# Designing a minibinder against an archaeal bis(5'-nucleosyl)-tetraphosphatase

The target is an archaeal bis(5'-nucleosyl)-tetraphosphatase (asymmetrical).

Target sequence: MEREKSSGMIVYRIVDGKREFLLLVRKEGFLDFPKGHIEAGETEEAAAIREVREETGLNLEPARGFRYVQEYWYSTRQGRINKEVVMFISRANAGDVVKISHEHIGYKWITYEDCLLQLSFKNQIDMLKTATRKLDEIDAAVH

Starting binder: MSFEIIGKTEHINKDGDRIVLNELKESEDSEELFVAIIIFDKKGKFLWSAFYNMNDPDAYKLFKKTLKEALQ

Folding the sequences together gives this model.
Amino acid sequence: MEREKSSGMIVYRIVDGKREFLLLVRKEGFLDFPKGHIEAGETEEAAAIREVREETGLNLEPARGFRYVQEYWYSTRQGRINKEVVMFISRANAGDVVKISHEHIGYKWITYEDCLLQLSFKNQIDMLKTATRKLDEIDAAVH
Amino acid sequence: MSFEIIGKTEHINKDGDRIVLNELKESEDSEELFVAIIIFDKKGKFLWSAFYNMNDPDAYKLFKKTLKEALQ
Repeated sequence: MEREKSSGMIVYRIVDGKREFLLLVRKEGFLDFPKGHIEAGETEEAAAIREVREETGLNLEPARGFRYVQEYWYSTRQGRINKEVVMFISRANAGDVVKISHEHIGYKWITYEDCLLQLSFKNQIDMLKTATRKLDEIDAAVH
Repeated sequence: MSFEIIGKTEHINKDGDRIVLNELKESEDSEELFVAIIIFDKKGKFLWSAFYNMNDPDAYKLFKKTLKEALQ
């Protein structure tokens, strides 16, 4: 059984007072947050910053105080792989332009409510709910 | 996370858009069925997509509405 570690970010923006989350469209058509493999000698934060830049063209710093770990399994012809994904949160500007890598066919900015209907994996939905609670705490602390 | 495509249907609407339906499972043993709707314009440019868990009644209802609108 092989193990993989990845890192990425829940990227959001505010448009007309509503949060929209950035999802990348895989060639198969399912949605995923920007993330990728942590390289040797690389911190989780550095990997997240690099992968978000590589996959979306955005230069974003992770917000302090949120770190979420997902763990799941998938099968290949070579066997099962245990995947650990560390996710951070970051805010993009409404005018930021996304430039996807060749590994994706498109991207979407999706409201929280629509994410609950369009994300296929419970761990992604649970993560987004946790992230939203954190963002609500941050918003309350500002005002 | 990865999926296997277990079925694929394509349709060309009157505007020349290509509407792709991929049926997906995480593995052959999975009980959950997912469907992706992917739309390309007549020049092959990605327009939009949506992804639904067909075992979720709310998602299935939204899938049917979305597909009907895409096929107009």

Nothing here has been measured: all structures and effects on binding come from a structure prediction model.

## Round 1: F34Y and A36S

Both mutations fall in the binder's third strand, where F34 rests on target S120 and A36 on target G29. With the pair in place, predicted binding is stronger than for the starting binder, and this becomes the working design.

Y34 has no stable target contact, while S36 stays on G29 and hydrogen-bonds to the target's E28 backbone. Binder S49 gains a bond to the G29 backbone, though binder N22 loses its bond to E28. Small hydroxyl side chains plausibly suit this target loop, but neither mutation can be credited alone.

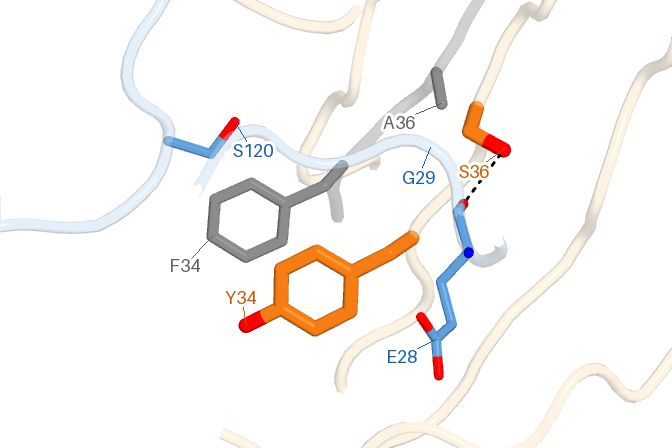
A36S and F34Y near target E28, G29 and S120, with old side chains in gray, new ones in orange and target residues in blue. In every panel, a dashed line is a polar contact in that particular model; a bond that most other predictions lack is treated as absent in the text.

## Round 2: F3N and F51Y

Binder F3, in the N-terminal loop, lies against target F30 and F121. F51, in the fourth strand, touches both of these and G29, and bonds through its backbone to target S120. Together the mutations greatly weaken predicted binding.

The model cannot place the binder reliably. Asparagine probably covers the target's aromatic rings poorly, though F51Y may share the blame.

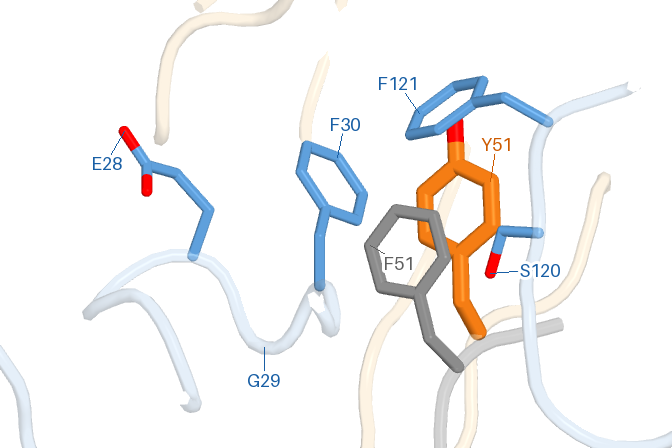
F51Y with target E28, G29, F30, S120 and F121.

## Round 3: F51R

Arginine replaces the binder ring that contacts target G29, F30 and F121. If this mutation were made, binding would probably be severely compromised.

No dependable pose emerges. A long, charged side chain is likely hard to accommodate against this largely nonpolar patch.

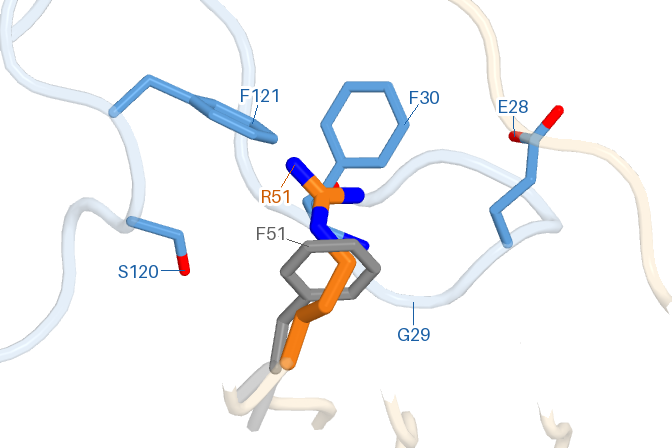
F51R, overlaid on the earlier design's pose, with target E28, G29, F30, S120 and F121.

## Round 4: L24I

L24, in the binder's second strand, leans on target E28. In the L24I variant, predicted recognition of the target is about the same, and the working design keeps leucine.

I24 still touches E28, and the neighbouring contacts shift a little. An aliphatic side chain of equal size seems to do the same job.

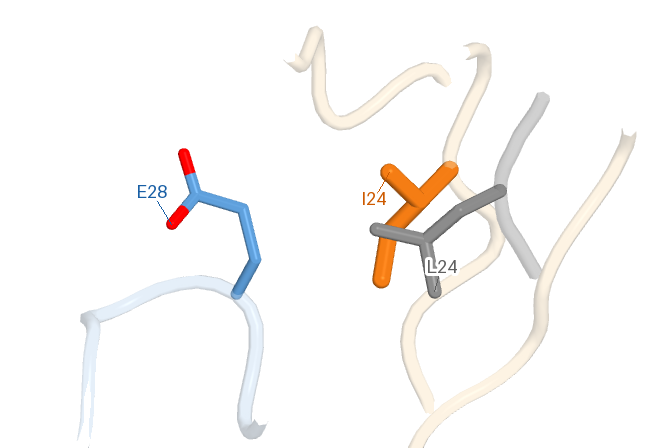
L24I beside target E28.

## Round 5: F51Y

This time the only mutation adds a hydroxyl to binder F51, the ring against target G29, F30 and F121. With F51Y, the binder is expected to bind less tightly.

Its placement becomes uncertain, suggesting little room for an extra polar group. The drop is smaller than in round 2, so F3N probably did harm of its own there.

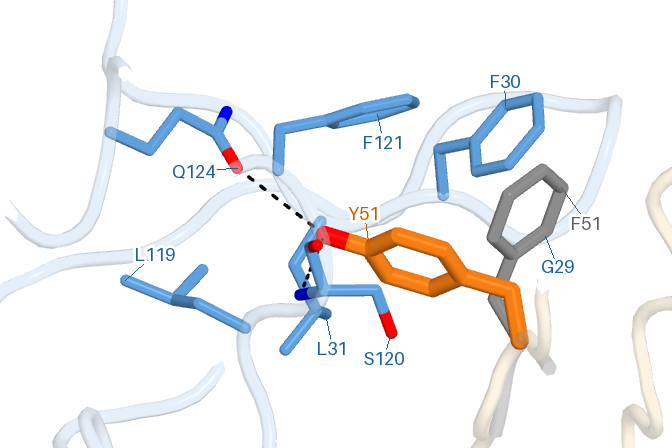
F51Y among target G29, F30, L31, S120 and F121.

## Round 6: L24M and F51L

Binder L24 contacts target E28, while F51 sits against target G29, F30 and F121 and bonds to S120. With these two mutations, the binder ends up binding worse in the prediction.

M24 keeps the E28 contact. L51 touches F30, S120 and F121, but the G29 contact and the backbone bond are gone. Losing that bond may matter, although the two mutations cannot be separated.

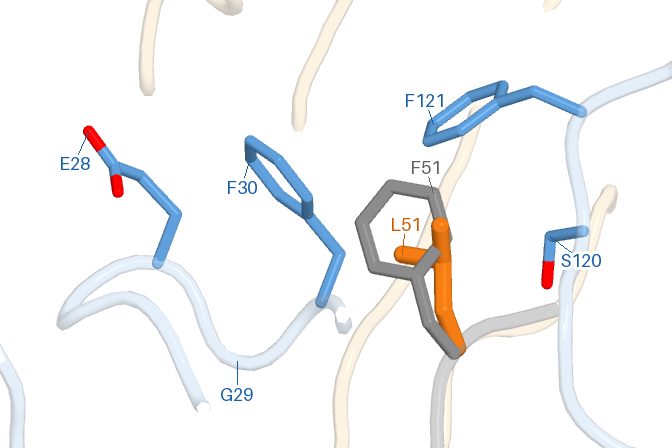
F51L with target E28, G29, F30, S120 and F121.

## Round 7: L24Y

An aromatic ring replaces the binder leucine that rests on target E28. With L24Y in place, computed binding is weaker than for the working design.

Y24 still meets E28, and binder F51 now reaches it too, while binder M1 loses target F30. The ring may fit less well than leucine, but these small shifts do not clearly explain the loss.

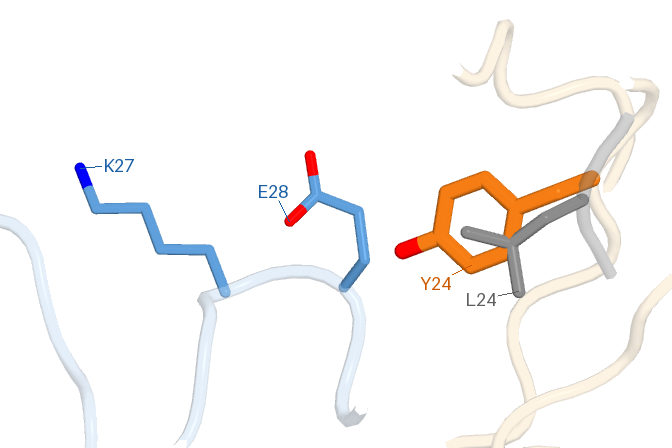
L24Y beside target K27 and E28.

## Round 8: I38L and F51L

I38, in the binder's third strand, spans target G29 and I105, and F51 lies against target G29, F30 and F121. The two mutations weaken predicted binding.

L38 keeps G29 but misses I105, and binder F46 slips off target G106. L51 again lacks the backbone bond to S120. Either loss could be responsible.

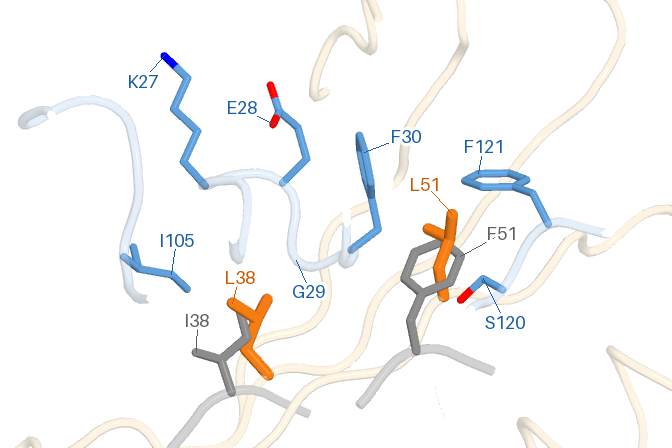
F51L and I38L with target G29, F30, I105, S120 and F121.

## Round 9: L24H

Histidine takes the place of binder L24, next to target E28. If this mutation were made, binding would probably be compromised.

The model settles on no reliable arrangement. Alongside the isoleucine and tyrosine results, this suggests that position 24 prefers a branched aliphatic side chain to a polar ring.

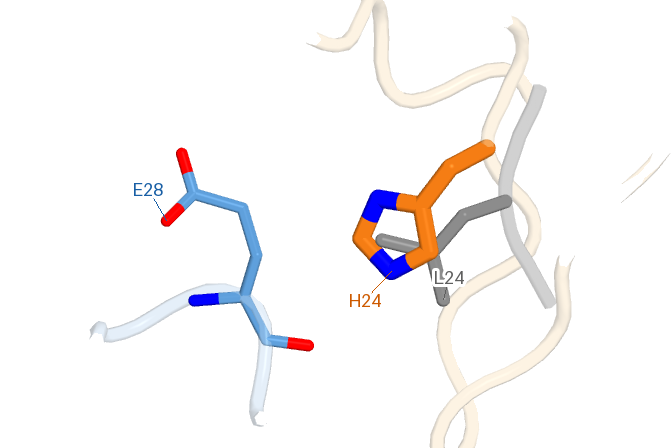
L24H beside target E28.

## Round 10: F3D and S49F

Binder F3 covers target F30 and F121, and S49, in the fourth strand, hydrogen-bonds to the target's G29 backbone. In the double variant, predicted recognition is far poorer.

The binder has no trustworthy pose. Aspartate brings charge to an aromatic patch, and phenylalanine brings bulk without serine's hydroxyl, so either could be at fault.

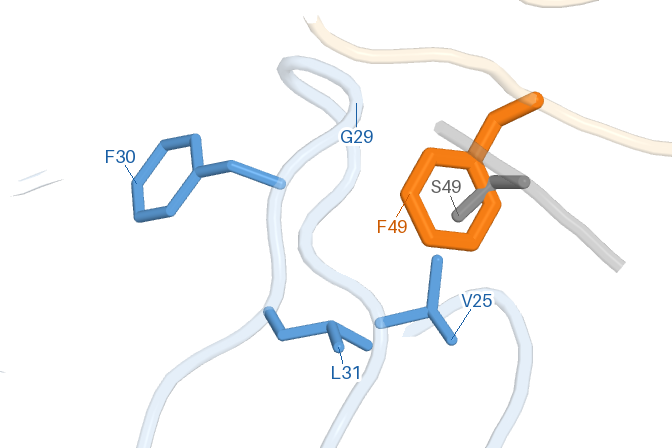
S49F with target V25, G29, F30 and L31.

## Round 11: F51A

This mutation removes the binder ring that touches target G29, F30 and F121, at the residue whose backbone bonds to target S120. With F51A, the binder is expected to bind much more tightly, and the variant becomes the working design.

A51 keeps both the F30 contact and the S120 bond. Elsewhere, binder M1 leaves F30 and gains a backbone bond to target R26, N22 regains its bond to the E28 backbone, and L24 reaches F30. A small side chain probably lets the binder seat more closely, which the bulkier tyrosine, arginine and leucine would not allow.

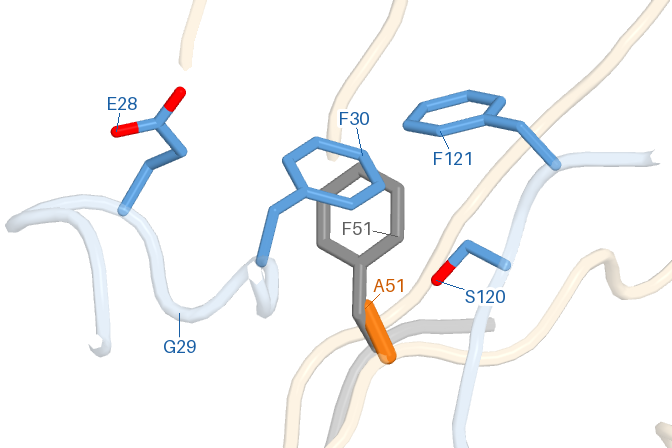
F51A with target E28, G29, F30, S120 and F121.

## Round 12: I38V and A50Q

Binder I38 touches target G29 and I105, while A50, in the fourth strand, sits against Q118 in a target helix. With this pair, the binder ends up binding far worse in the model.

V38 retains only I105. Q50 stays on Q118 and bonds to the target's L117 backbone, but binder L62 loses L117 and Y34 loses a contact with S120. Glutamine may prop the surfaces apart, though the shorter valine could also contribute.

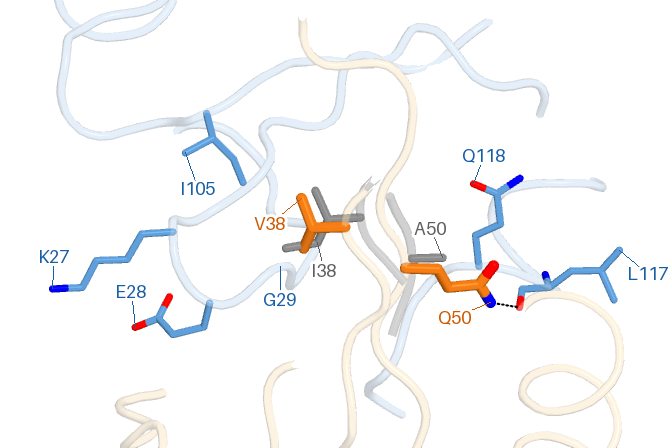
I38V and A50Q with target G29, I105, L117 and Q118.

## Round 13: M1R

The binder's first residue lies against target F121 and makes a backbone bond to target R26. With M1R in place, predicted binding is stronger, and the mutation joins the working design.

R1 makes the same contacts, so they do not explain the gain. Arginine's aliphatic stem can presumably stand in for methionine against the ring.

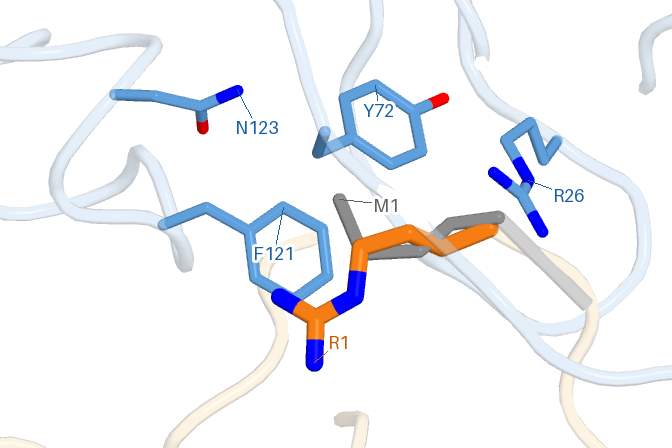
M1R with target R26, Y72, F121 and N123.

## Round 14: F46Q

F46, in the loop before the binder's fourth strand, lies across target V25, G106 and K108. F46Q sharply weakens predicted binding and is not kept.

Q46 only grazes these residues and Y107. A flexible amide probably cannot replace a broad, nonpolar ring on this strand surface.

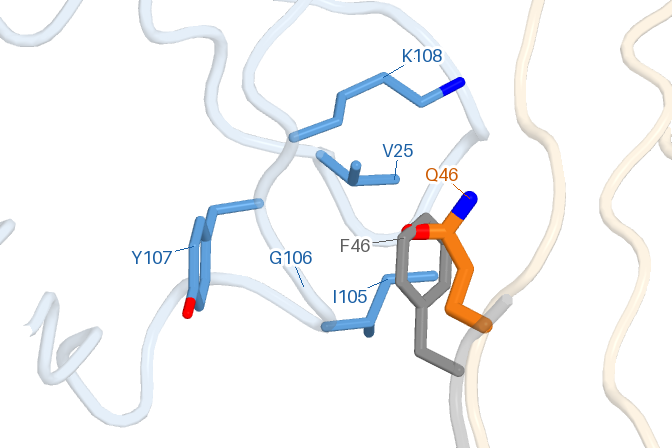
F46Q with target V25, I105, G106, Y107 and K108.

## Round 15: S49E

Binder S49 touches target V25, hydrogen-bonds to the G29 backbone and bonds through its own backbone to K108. If S49E were made, binding would probably be badly compromised.

No convincing pose remains. The site likely has room only for a small side chain, consistent with the S49F result in round 10, and glutamate cannot donate a hydrogen bond as serine does.

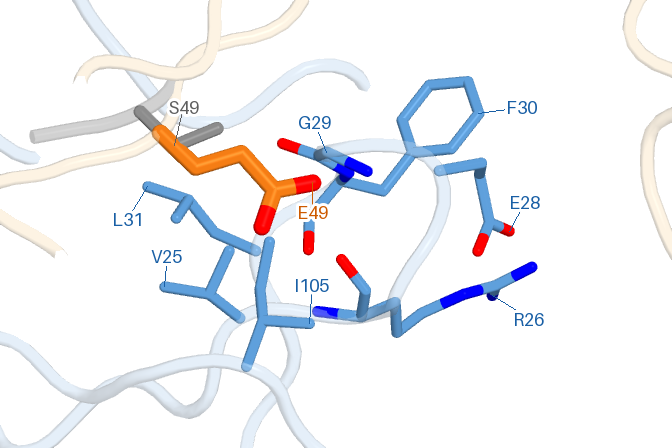
S49E, overlaid on the earlier design's pose, with target V25, R26, G29, F30 and L31.

## Round 16: A50N

An amide replaces the binder methyl group that rests on target Q118. In the A50N variant, modelled recognition is much poorer.

N50 stays against Q118 and bonds to its backbone, yet binder W48 loses Q118 and L62 loses L117. As with glutamine in round 12, the added hydrogen bond seems to come at the cost of close packing against the helix.

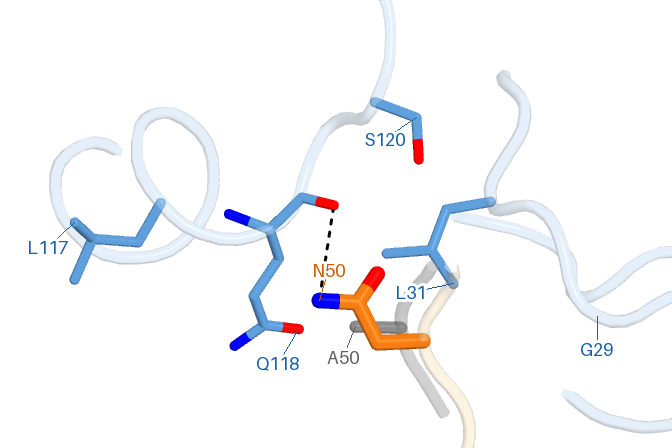
A50N with target G29, L31, L117, Q118 and S120.

## Round 17: W48E and L62S

W48, in the binder's fourth strand, rests on target Q118, and L62, in the binder's helix, meets target L117. With both mutations, the binder is expected to bind far less tightly, and the working design stands.

E48 forms a salt bridge with target K108, but S62 has no lasting target contact and binder A50 loses Q118. The ion pair apparently cannot repay the lost packing, though each mutation's share is unknown.

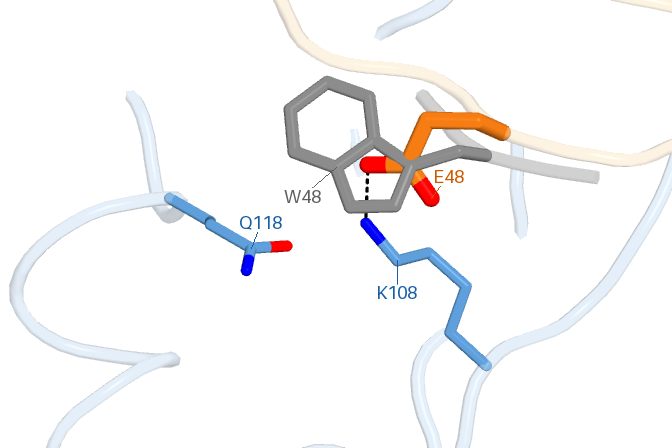
W48E with target K108 and Q118.

## The resulting design

The best design overall is that of round 13, carrying M1R, F34Y, A36S and F51A. It is predicted to bind far better than the starting binder, with a confidently modelled interface.

Final binder: RSFEIIGKTEHINKDGDRIVLNELKESEDSEELYVSIIIFDKKGKFLWSAAYNMNDPDAYKLFKKTLKEALQ

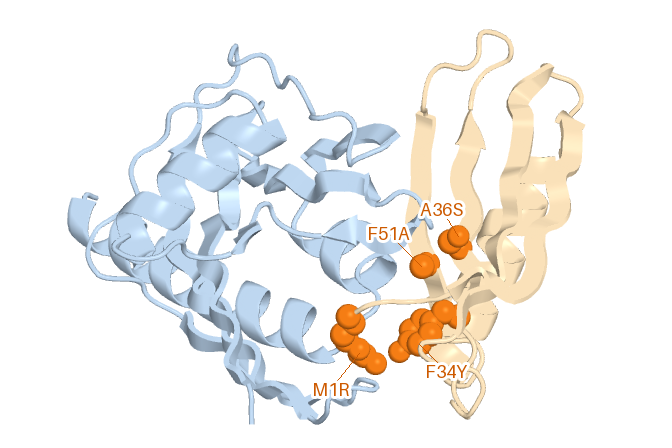
The final complex, with the target in pale blue, the binder in pale orange and side chains that differ from the start as orange spheres.

## What the predictions favor

The predictions favor small side chains along the binder's fourth strand: serine at 49, alanine at 50 and alanine at 51. These accompany hydrogen bonds to target G29, K108 and S120, and close packing on Q118. Binder S36 and N22 add bonds to the target's E28 backbone.

Around them, the model favors nonpolar cover. Binder F46 lies on target V25, G106 and K108, and a branched aliphatic residue at 24 meets target E28. On evidence from paired mutations only, F3 and Y34 suit target F30 and F121, I38 suits G29 and I105, and W48 and L62 suit Q118 and L117. Arginine is preferred to methionine at position 1, for unclear reasons.

The predictions argue against bulk or charge at binder positions 49 to 51, polar rings at 24 and polar replacements for the large hydrophobic residues. A new hydrogen bond or salt bridge does not make up for lost packing in the variants modelled here.